# Nanobody mutations against a bacterial Hpt domain-containing protein

Target, a bacterial Hpt domain-containing protein: MQLPDDPVLRELLPEFLQTWQHDAVRILEAAQSHNEAELYRLGHTLKGTCLQFGLTELAELGIQLMECARTRAWDEVASLYEQILSGFRAVEQLLRNSAEKH

Starting nanobody, numbered sequentially along the chain: EVQLVESGGGLVQPGGSLRLSCAASGYTSGIRAMGWYRQAPGKGREFVAAIFRDGRLLYADSVKGRFTISRDNSKNTVYLQMNSLRAEDTAVYYCAAVVLLRGFLWYWGQGTQVTVSS

Predicted starting complex, target first:
């Protein structure tokens, strides 16, 4: 997992992470309510936004959410959700390490 | 959807000054950052300066102390004051905006040529 090289993206990354910390629980909610359309939308959004930041591992998890929605694999979503949270925590740690070095 | 229009480029002698402008229109309430990138012939596009919605400023090392970015929120316009220009500043300068809409989207202007030459 690497931070984006573009200085503007690096400065915006904390806001992006904060947005997903707030919204990530909607992944579980969509799975619990069997909301195929919403789970697919969340996966698609995760994929697209993470690719713009160069967070390719997180983007792959977005693809897997889309597949879970498409195949109605509701039981698999909780594991993906935990992997997504772990991925965001890893990015936060990289940002803290970067800020300490200046 | 955001549209960006640059102006202010031109030919200037070394040591001279130019002021670039970038006017934004459309969905401007979603803009989180605006700034300038430049591309010299045969090179990749490089970051120059940015101003964030909260007022923070960011500059490339190569332009610190010579260039100043500013913003007029009433006109949705960002300016780049370029002083002490050098031949290596010659490039096409592009205005960029980063918009928060389901993620961060980049919008680019058409570019304006800056040429620093005797």
């Amino acid at each position: 997992m690497q931070l984006p090289d573009d200085p503007v993206l690096r400065e915006l990354l904390p806001e992006f992470l904060q947005t997903w910390q707030h919204d990530a629980v909607r992944i579980l909610e969509a799975a619990q309510s069997h909301n195929e359309a919403e789970l697919y939308r969340l996966g698609h959004t995760l994929k697209g936004t993470c690719l713009q930041f160069g967070l390719t591992e997180l983007a792959e998890l977005g693809i897997q959410l889309m597949e879970c929605a498409r195949t109605r694999a509701w039981d698999e979503v909780a594991s993906l959700y935990e992997q997504i949270l772990s991925g965001f925590r890893a990015v936060e740690q990289l940002l803290r390490n970067s800020a300490e070095k200046h | 959807e955001v549209q960006l229009v640059e102006s202010g480029g031109g030919l200037v002698q070394p040591g001279g000054s130019l002021r670039l402008s970038c006017a934004a229109s459309g969905y401007t309430s979603g803009i989180r950052a605006m700034g300038w990138y430049r591309q010299a012939p045969g090179k990749g596009r490089e970051f120059v300066a940015a101003i964030f919605r909260d007022g923070r400023l960011l500059y490339a090392d190569s332009v610190k102390g010579r260039f100043t970015i500013s913003r007029d929120n009433s006109k949705n316009t960002v300016y780049l004051q370029m002083n002490s220009l050098r031949a290596e500043d010659t490039a096409v300068y592009y205005c960029a905006a980063v918009v928060l809409l389901r993620g961060f989207l980049w919008y680019w202007g058409q570019g304006t040529q800056v040429t620093v030459s005797s």

All structures and binding effects here are predicted by computation rather than measured in a laboratory.

## Design 1

Q: What happens when the binder changes F to I at position 52, L to Y at 100 and F to W at 104?

A: It ranks about the same, so the starting nanobody remains the current lead. In CDR2, the smaller I52 keeps target E11 but loses V8 and L12. In CDR3, Y100 reaches target T19, while W104 gains target E15, F16 and T49 but gives up L12 and a backbone hydrogen bond to Q52. Gains and losses may cancel.

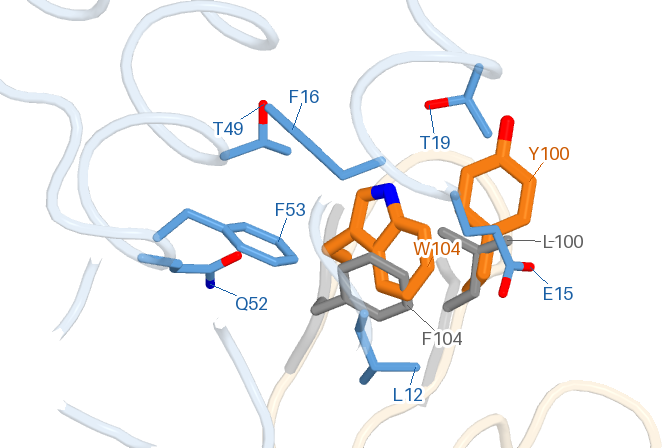
Mutations at 100 and 104 (old side chains gray, new orange) beside target E15, F16, T19 and F53 (blue). Throughout, dashed lines are the polar contacts of just the one model drawn; some don't hold up in repeat predictions, and the text doesn't count them.

## Design 2

Q: How do R to K at position 32 and A to L at 33 fare?

A: Predicted affinity is essentially unchanged, and neither CDR1 mutation is kept. K32 preserves the salt bridge to target E15. L33 meets target V8 and L12, but binder F52 loses both, suggesting that hydrophobic contact is merely redistributed.

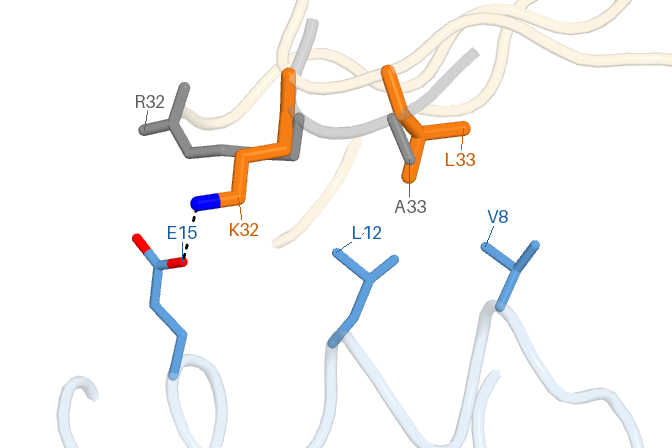
Mutations at 32 and 33 beside target V8, L12 and E15.

## Design 3

Q: What about F to Y at position 52, R to H at 102 and L to F at 105?

A: The design ranks worse and is dropped. No reliable binding arrangement emerges, so contacts cannot explain the result. The added hydroxyl might suit target V8 and L12 poorly, but that mutation is not isolated.

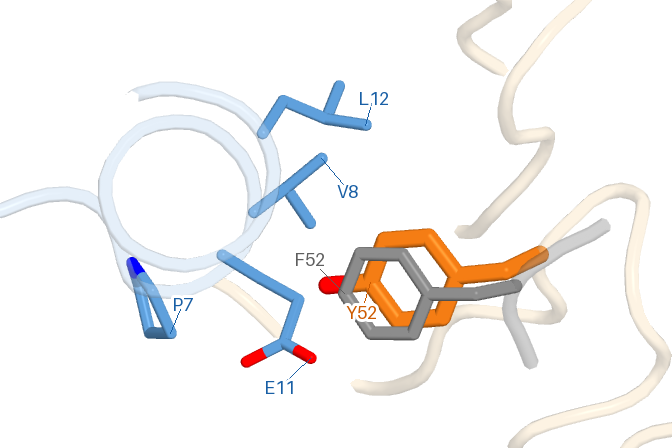
F to Y at 52 beside target V8, E11 and L12.

## Design 4

Q: What follows from R to K at position 56, L to H at 101 and W to I at 106?

A: This is expected to be a stronger binder and becomes the current lead. K56 keeps the salt bridge to target E11 and also rests against it. In CDR3, I106 trades target D6 and V8 for Q52 while retaining L9, and H101 makes no lasting contact. Binder F104 gains target E15 but loses its backbone hydrogen bond to Q52. No single mutation can take the credit.

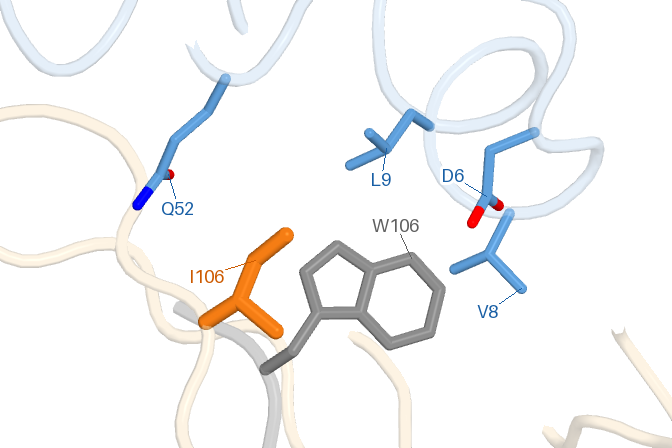
W to I at 106 beside target D6, V8, L9 and Q52.

## Design 5

Q: What does K to L at position 56 do?

A: It is predicted to be harmless, though it is not kept. Leucine still lies against target E11 without forming a salt bridge, which suggests that the charge here is dispensable.

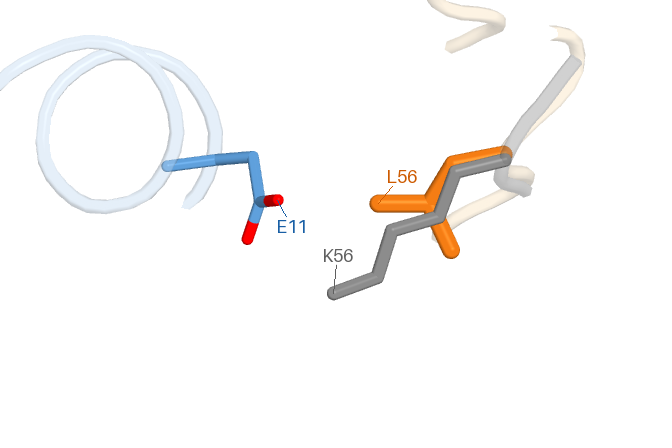
K to L at 56 beside target E11.

## Design 6

Q: How do G to T at position 103 and F to W at 104 compare with the current lead?

A: Predicted affinity is higher, and both are carried forward. T103, like glycine, only grazes target T45 and T49. W104 keeps target E15, F16 and F53, loses L12 and adds a hydrogen bond to T19. Tryptophan's ring NH, which phenylalanine lacks, plausibly helps, although T103 may also contribute.

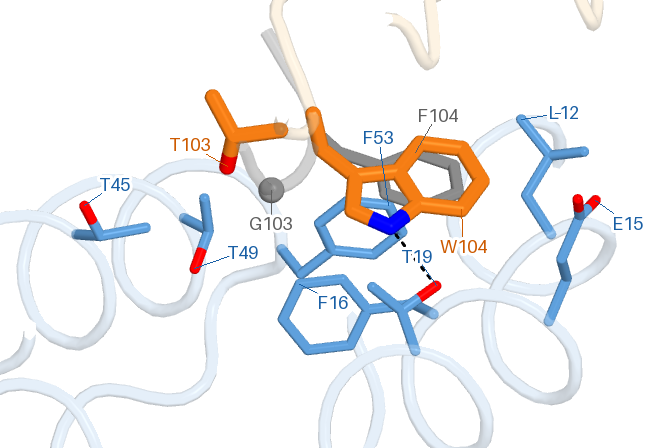
Mutations at 103 and 104 beside target F16, T19, T45, T49 and F53.

## Design 7

Q: What is the effect of L to K at position 100 with W to Q at 104?

A: The pair is expected to reduce affinity and is discarded. K100 gains a salt bridge to target E15 and a hydrogen bond to T19. Q104 retains target F53 and bonds to the L12 backbone, but loses E15, F16 and T19. The new polar contacts apparently cannot replace the aromatic ring.

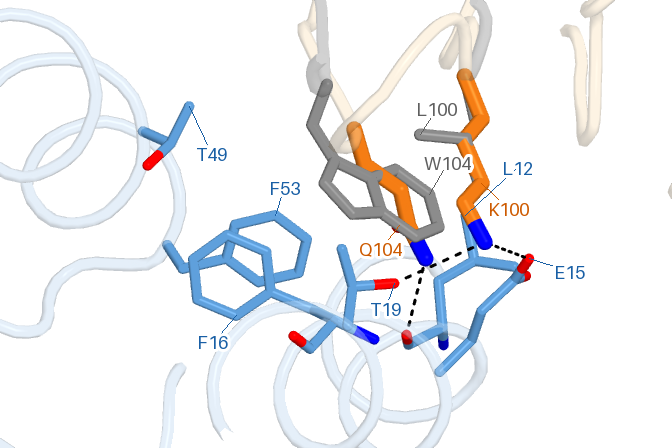
Mutations at 100 and 104 beside target L12, E15, F16, T19 and F53.

## Design 8

Q: What happens with F to W at position 52?

A: The design ranks far worse, so F52 stays. Tryptophan still meets target V8 and E11 but loses L12. The larger ring probably cannot settle into the same space.

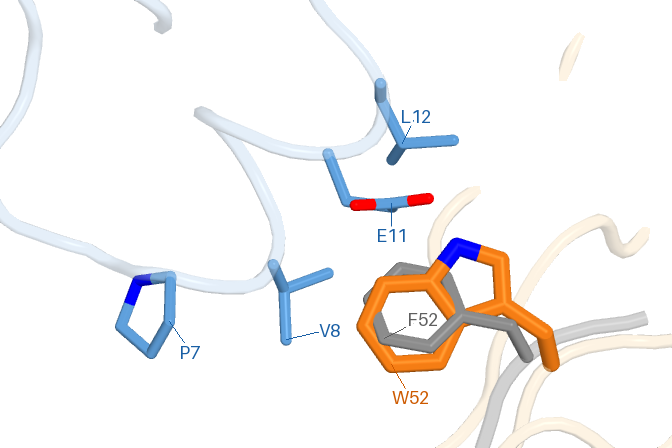
F to W at 52 beside target V8, E11 and L12.

## Design 9

Q: How does A to G at position 33 fare?

A: It ranks about level with the current lead, which stands. Alanine's faint contacts with target V8 and L12 vanish, and binder I106 loses target Q52. The methyl group seems to contribute little.

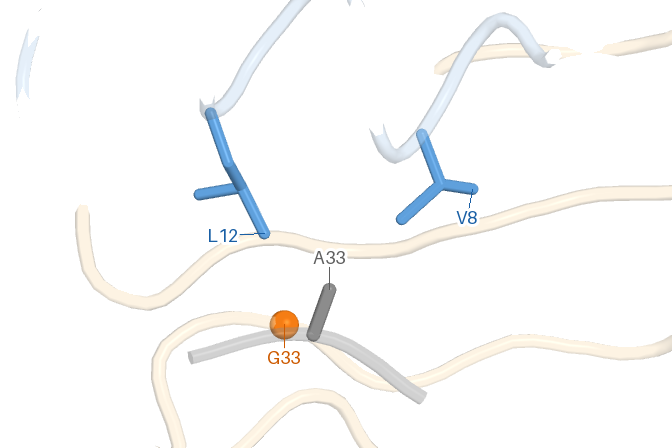
A to G at 33 beside target V8 and L12.

## Design 10

Q: What comes of A to L at position 33, L to F at 58 and L to I at 105?

A: Predicted affinity is far lower, and none is kept. Binder L58 previously lay against target P7, but the new complex is too uncertain to interpret. L33 was tolerated in design 2, so the other mutations or the combination may be responsible.

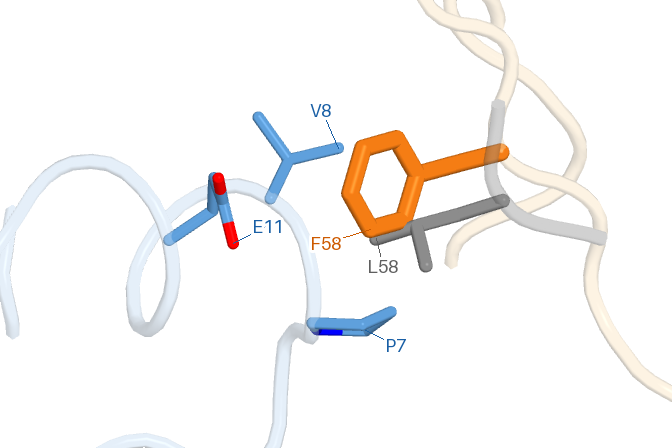
L to F at 58 beside target P7, V8 and E11.

## Design 11

Q: What about R to Q at position 32, A to D at 33 and L to S at 58?

A: This is expected to be a much weaker binder and is set aside. With no dependable model of the complex, the cause is uncertain. Q32 removes the charge that paired with target E15, D33 puts a charge near the target's hydrophobic V8 and L12, and S58 offers target P7 less surface.

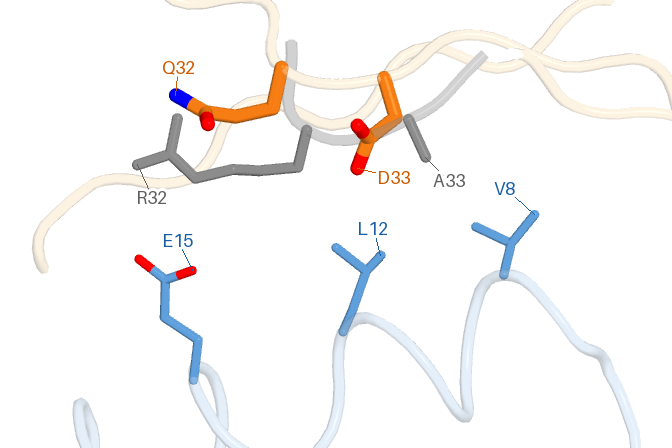
Mutations at 32 and 33 beside target V8, L12 and E15.

## Design 12

Q: How do R to P at position 32, V to I at 98 and I to L at 106 fare?

A: Together they are predicted to be harmful and are dropped. P32 loses the salt bridge to target E15, although binder R53 forms one instead. I98 adds target V8 and L9 to its L12 contact, while L106 leaves L9 and only skims Q52. The losses at 32 and 106 may outweigh the gains.

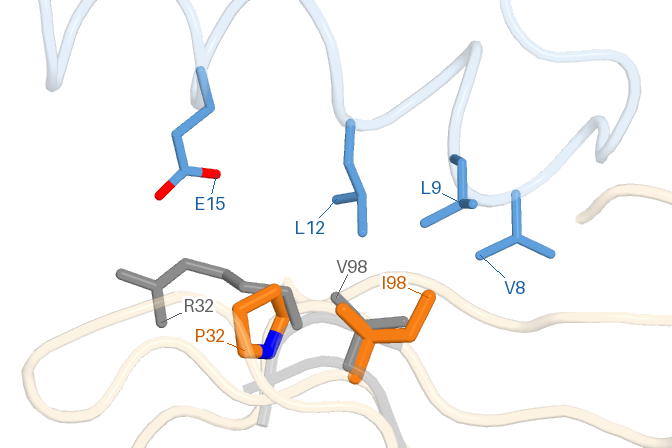
Mutations at 32 and 98 beside target V8, L9, L12 and E15.

## Design 13

Q: What follows from T to G at position 103 and I to M at 106?

A: The design ranks worse, leaving the current lead in place. Position 103 has little target contact either way. M106 loses isoleucine's contact with target L9 and its backbone hydrogen bond to Q52. A branched side chain may fit better here, though glycine could also loosen the loop.

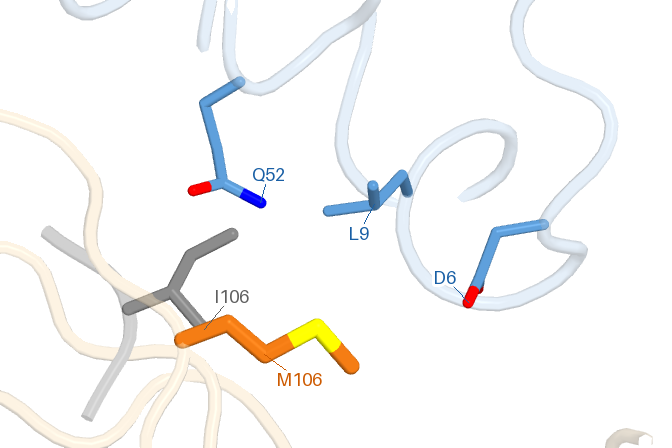
I to M at 106 beside target D6, L9 and Q52.

## Design 14

Q: What happens with R to T at position 32, V to M at 98 and R to W at 102?

A: The set is expected to reduce affinity sharply and is rejected. T32 cannot form the salt bridge to target E15. M98 adds target V8, and W102 finds no stable partner. Binder W104 and I106 also lose target E15 and L9, respectively, so the disruption appears to spread beyond the mutated sites.

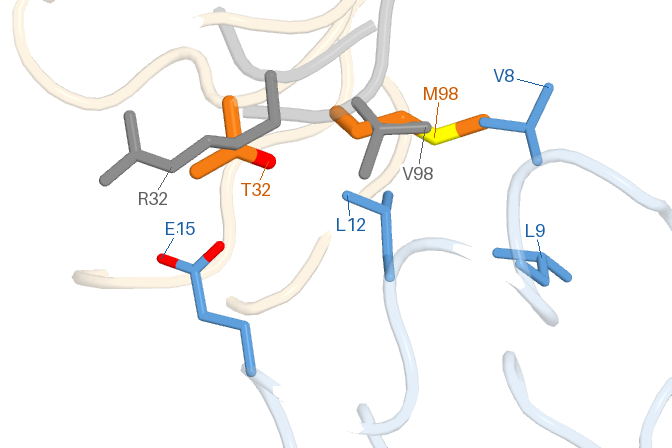
Mutations at 32 and 98 beside target V8, L9, L12 and E15.

## Design 15

Q: What do A to I at position 50 and W to H at 104 do?

A: Predicted affinity is much lower, and neither is kept. In CDR2, I50 presses against target V8, which alanine only brushed. H104 loses tryptophan's contacts with target E15, F16, T19 and F53, and binder I106 leaves target L9 and Q52. Either mutation could be responsible.

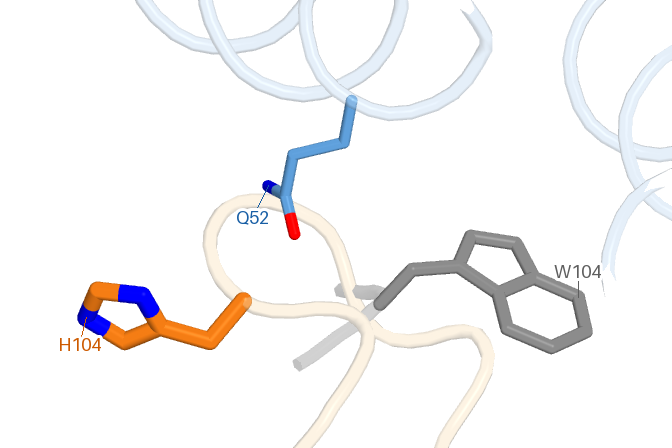
W to H at 104 near target Q52, with the old binder laid onto the new pose.

## Design 16

Q: How does A to I at position 50 fare alone?

A: It ranks far worse, so A50 stays. I50 again meets target V8, while binder R32 loses target L12 and binder I106 loses target L9. The added bulk probably props the surfaces apart. This also means design 15 says little about histidine at 104.

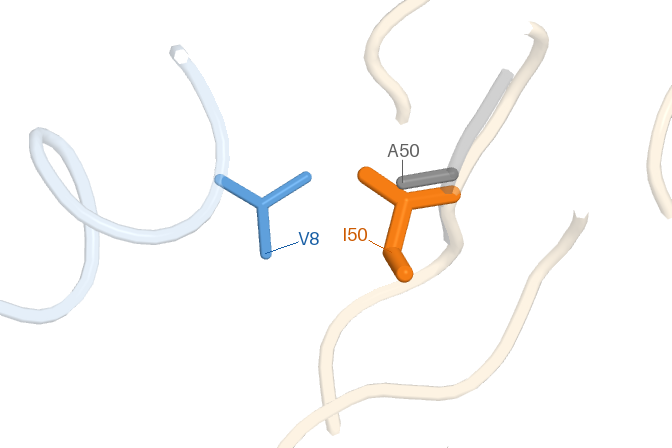
A to I at 50 beside target V8.

## Design 17

Q: What is the effect of L to Y at position 100 alone?

A: It is expected to enhance affinity and joins the current lead. Leucine scarcely reached target E15 and T19, whereas tyrosine rests against T19, probably thanks to its longer reach. Design 1 also had Y100 and W104 without a gain, perhaps because I52 offset them or because its background differed.

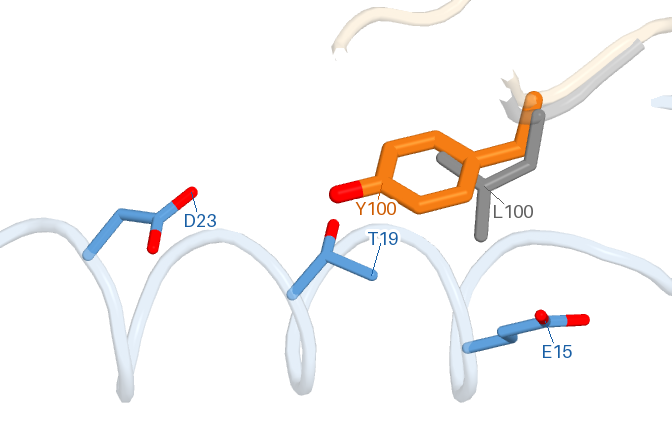
L to Y at 100 beside target E15, T19 and D23.

## Design 18

Q: What comes of G to A at position 30, M to T at 34 and F to M at 52?

A: Predicted affinity stays about the same, and none is adopted. Positions 30 and 34 in CDR1 have no lasting target contact before or after. M52 retains target V8, E11 and L12, suggesting that a flexible hydrophobic chain can stand in for the ring. Binder L58 gains target V8, while binder I106 loses target L9.

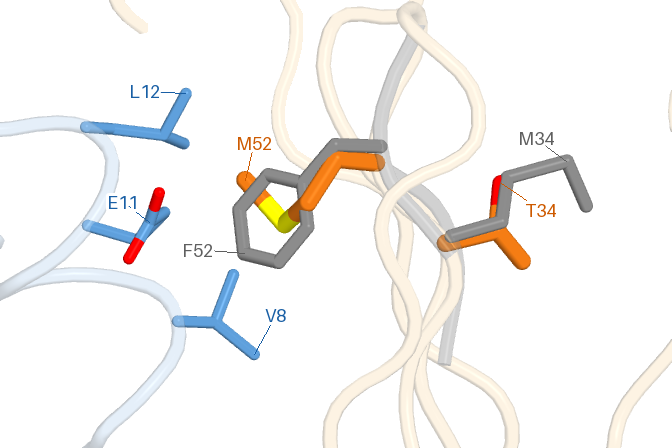
Mutations at 34 and 52, shown with target V8, E11 and L12.

## What this target wants from a binder

Design 17 is the best overall and ranks far better than the start. It carries R to K at position 56, L to Y at 100, L to H at 101, G to T at 103, F to W at 104 and W to I at 106.

Final sequence: EVQLVESGGGLVQPGGSLRLSCAASGYTSGIRAMGWYRQAPGKGREFVAAIFRDGKLLYADSVKGRFTISRDNSKNTVYLQMNSLRAEDTAVYYCAAVVYHRTWLIYWGQGTQVTVSS

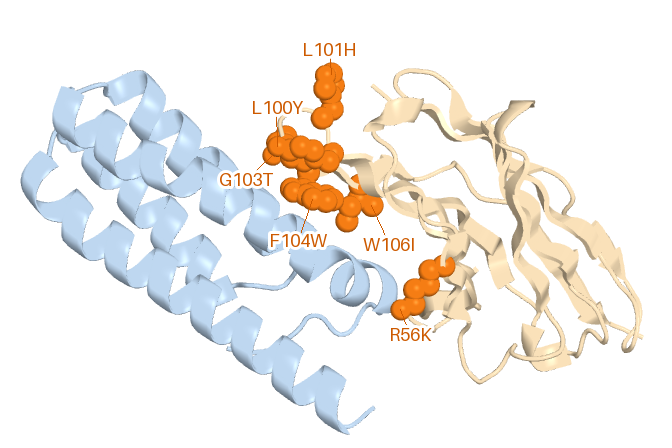
The final complex, with the target pale blue, the binder pale orange and side chains that differ from the start as orange spheres.

The predictions favor closely fitted hydrophobic side chains over the target's helical P7, V8, L9 and L12, supplied by binder F47, F52, L58, V98 and I106. Position 52 suits phenylalanine and appears to tolerate methionine. Isoleucine is favored at 106, though it was only tested in combinations. Aromatic residues are favored nearby, with binder W104 against target E15, F16 and F53, and both W104 and Y100 engaging target T19.

Among the polar contacts, binder Y37 hydrogen-bonds to target D6, and a positive residue at 32 pairs with target E15. Every design lacking that charge ranks worse, although each has other mutations too. The charge at binder position 56 seems optional.

The predictions argue most clearly against extra bulk beside target V8, since isoleucine at binder position 50 and tryptophan at 52 each rank far worse alone. More tentatively, they disfavor replacing binder W104 with a smaller polar residue.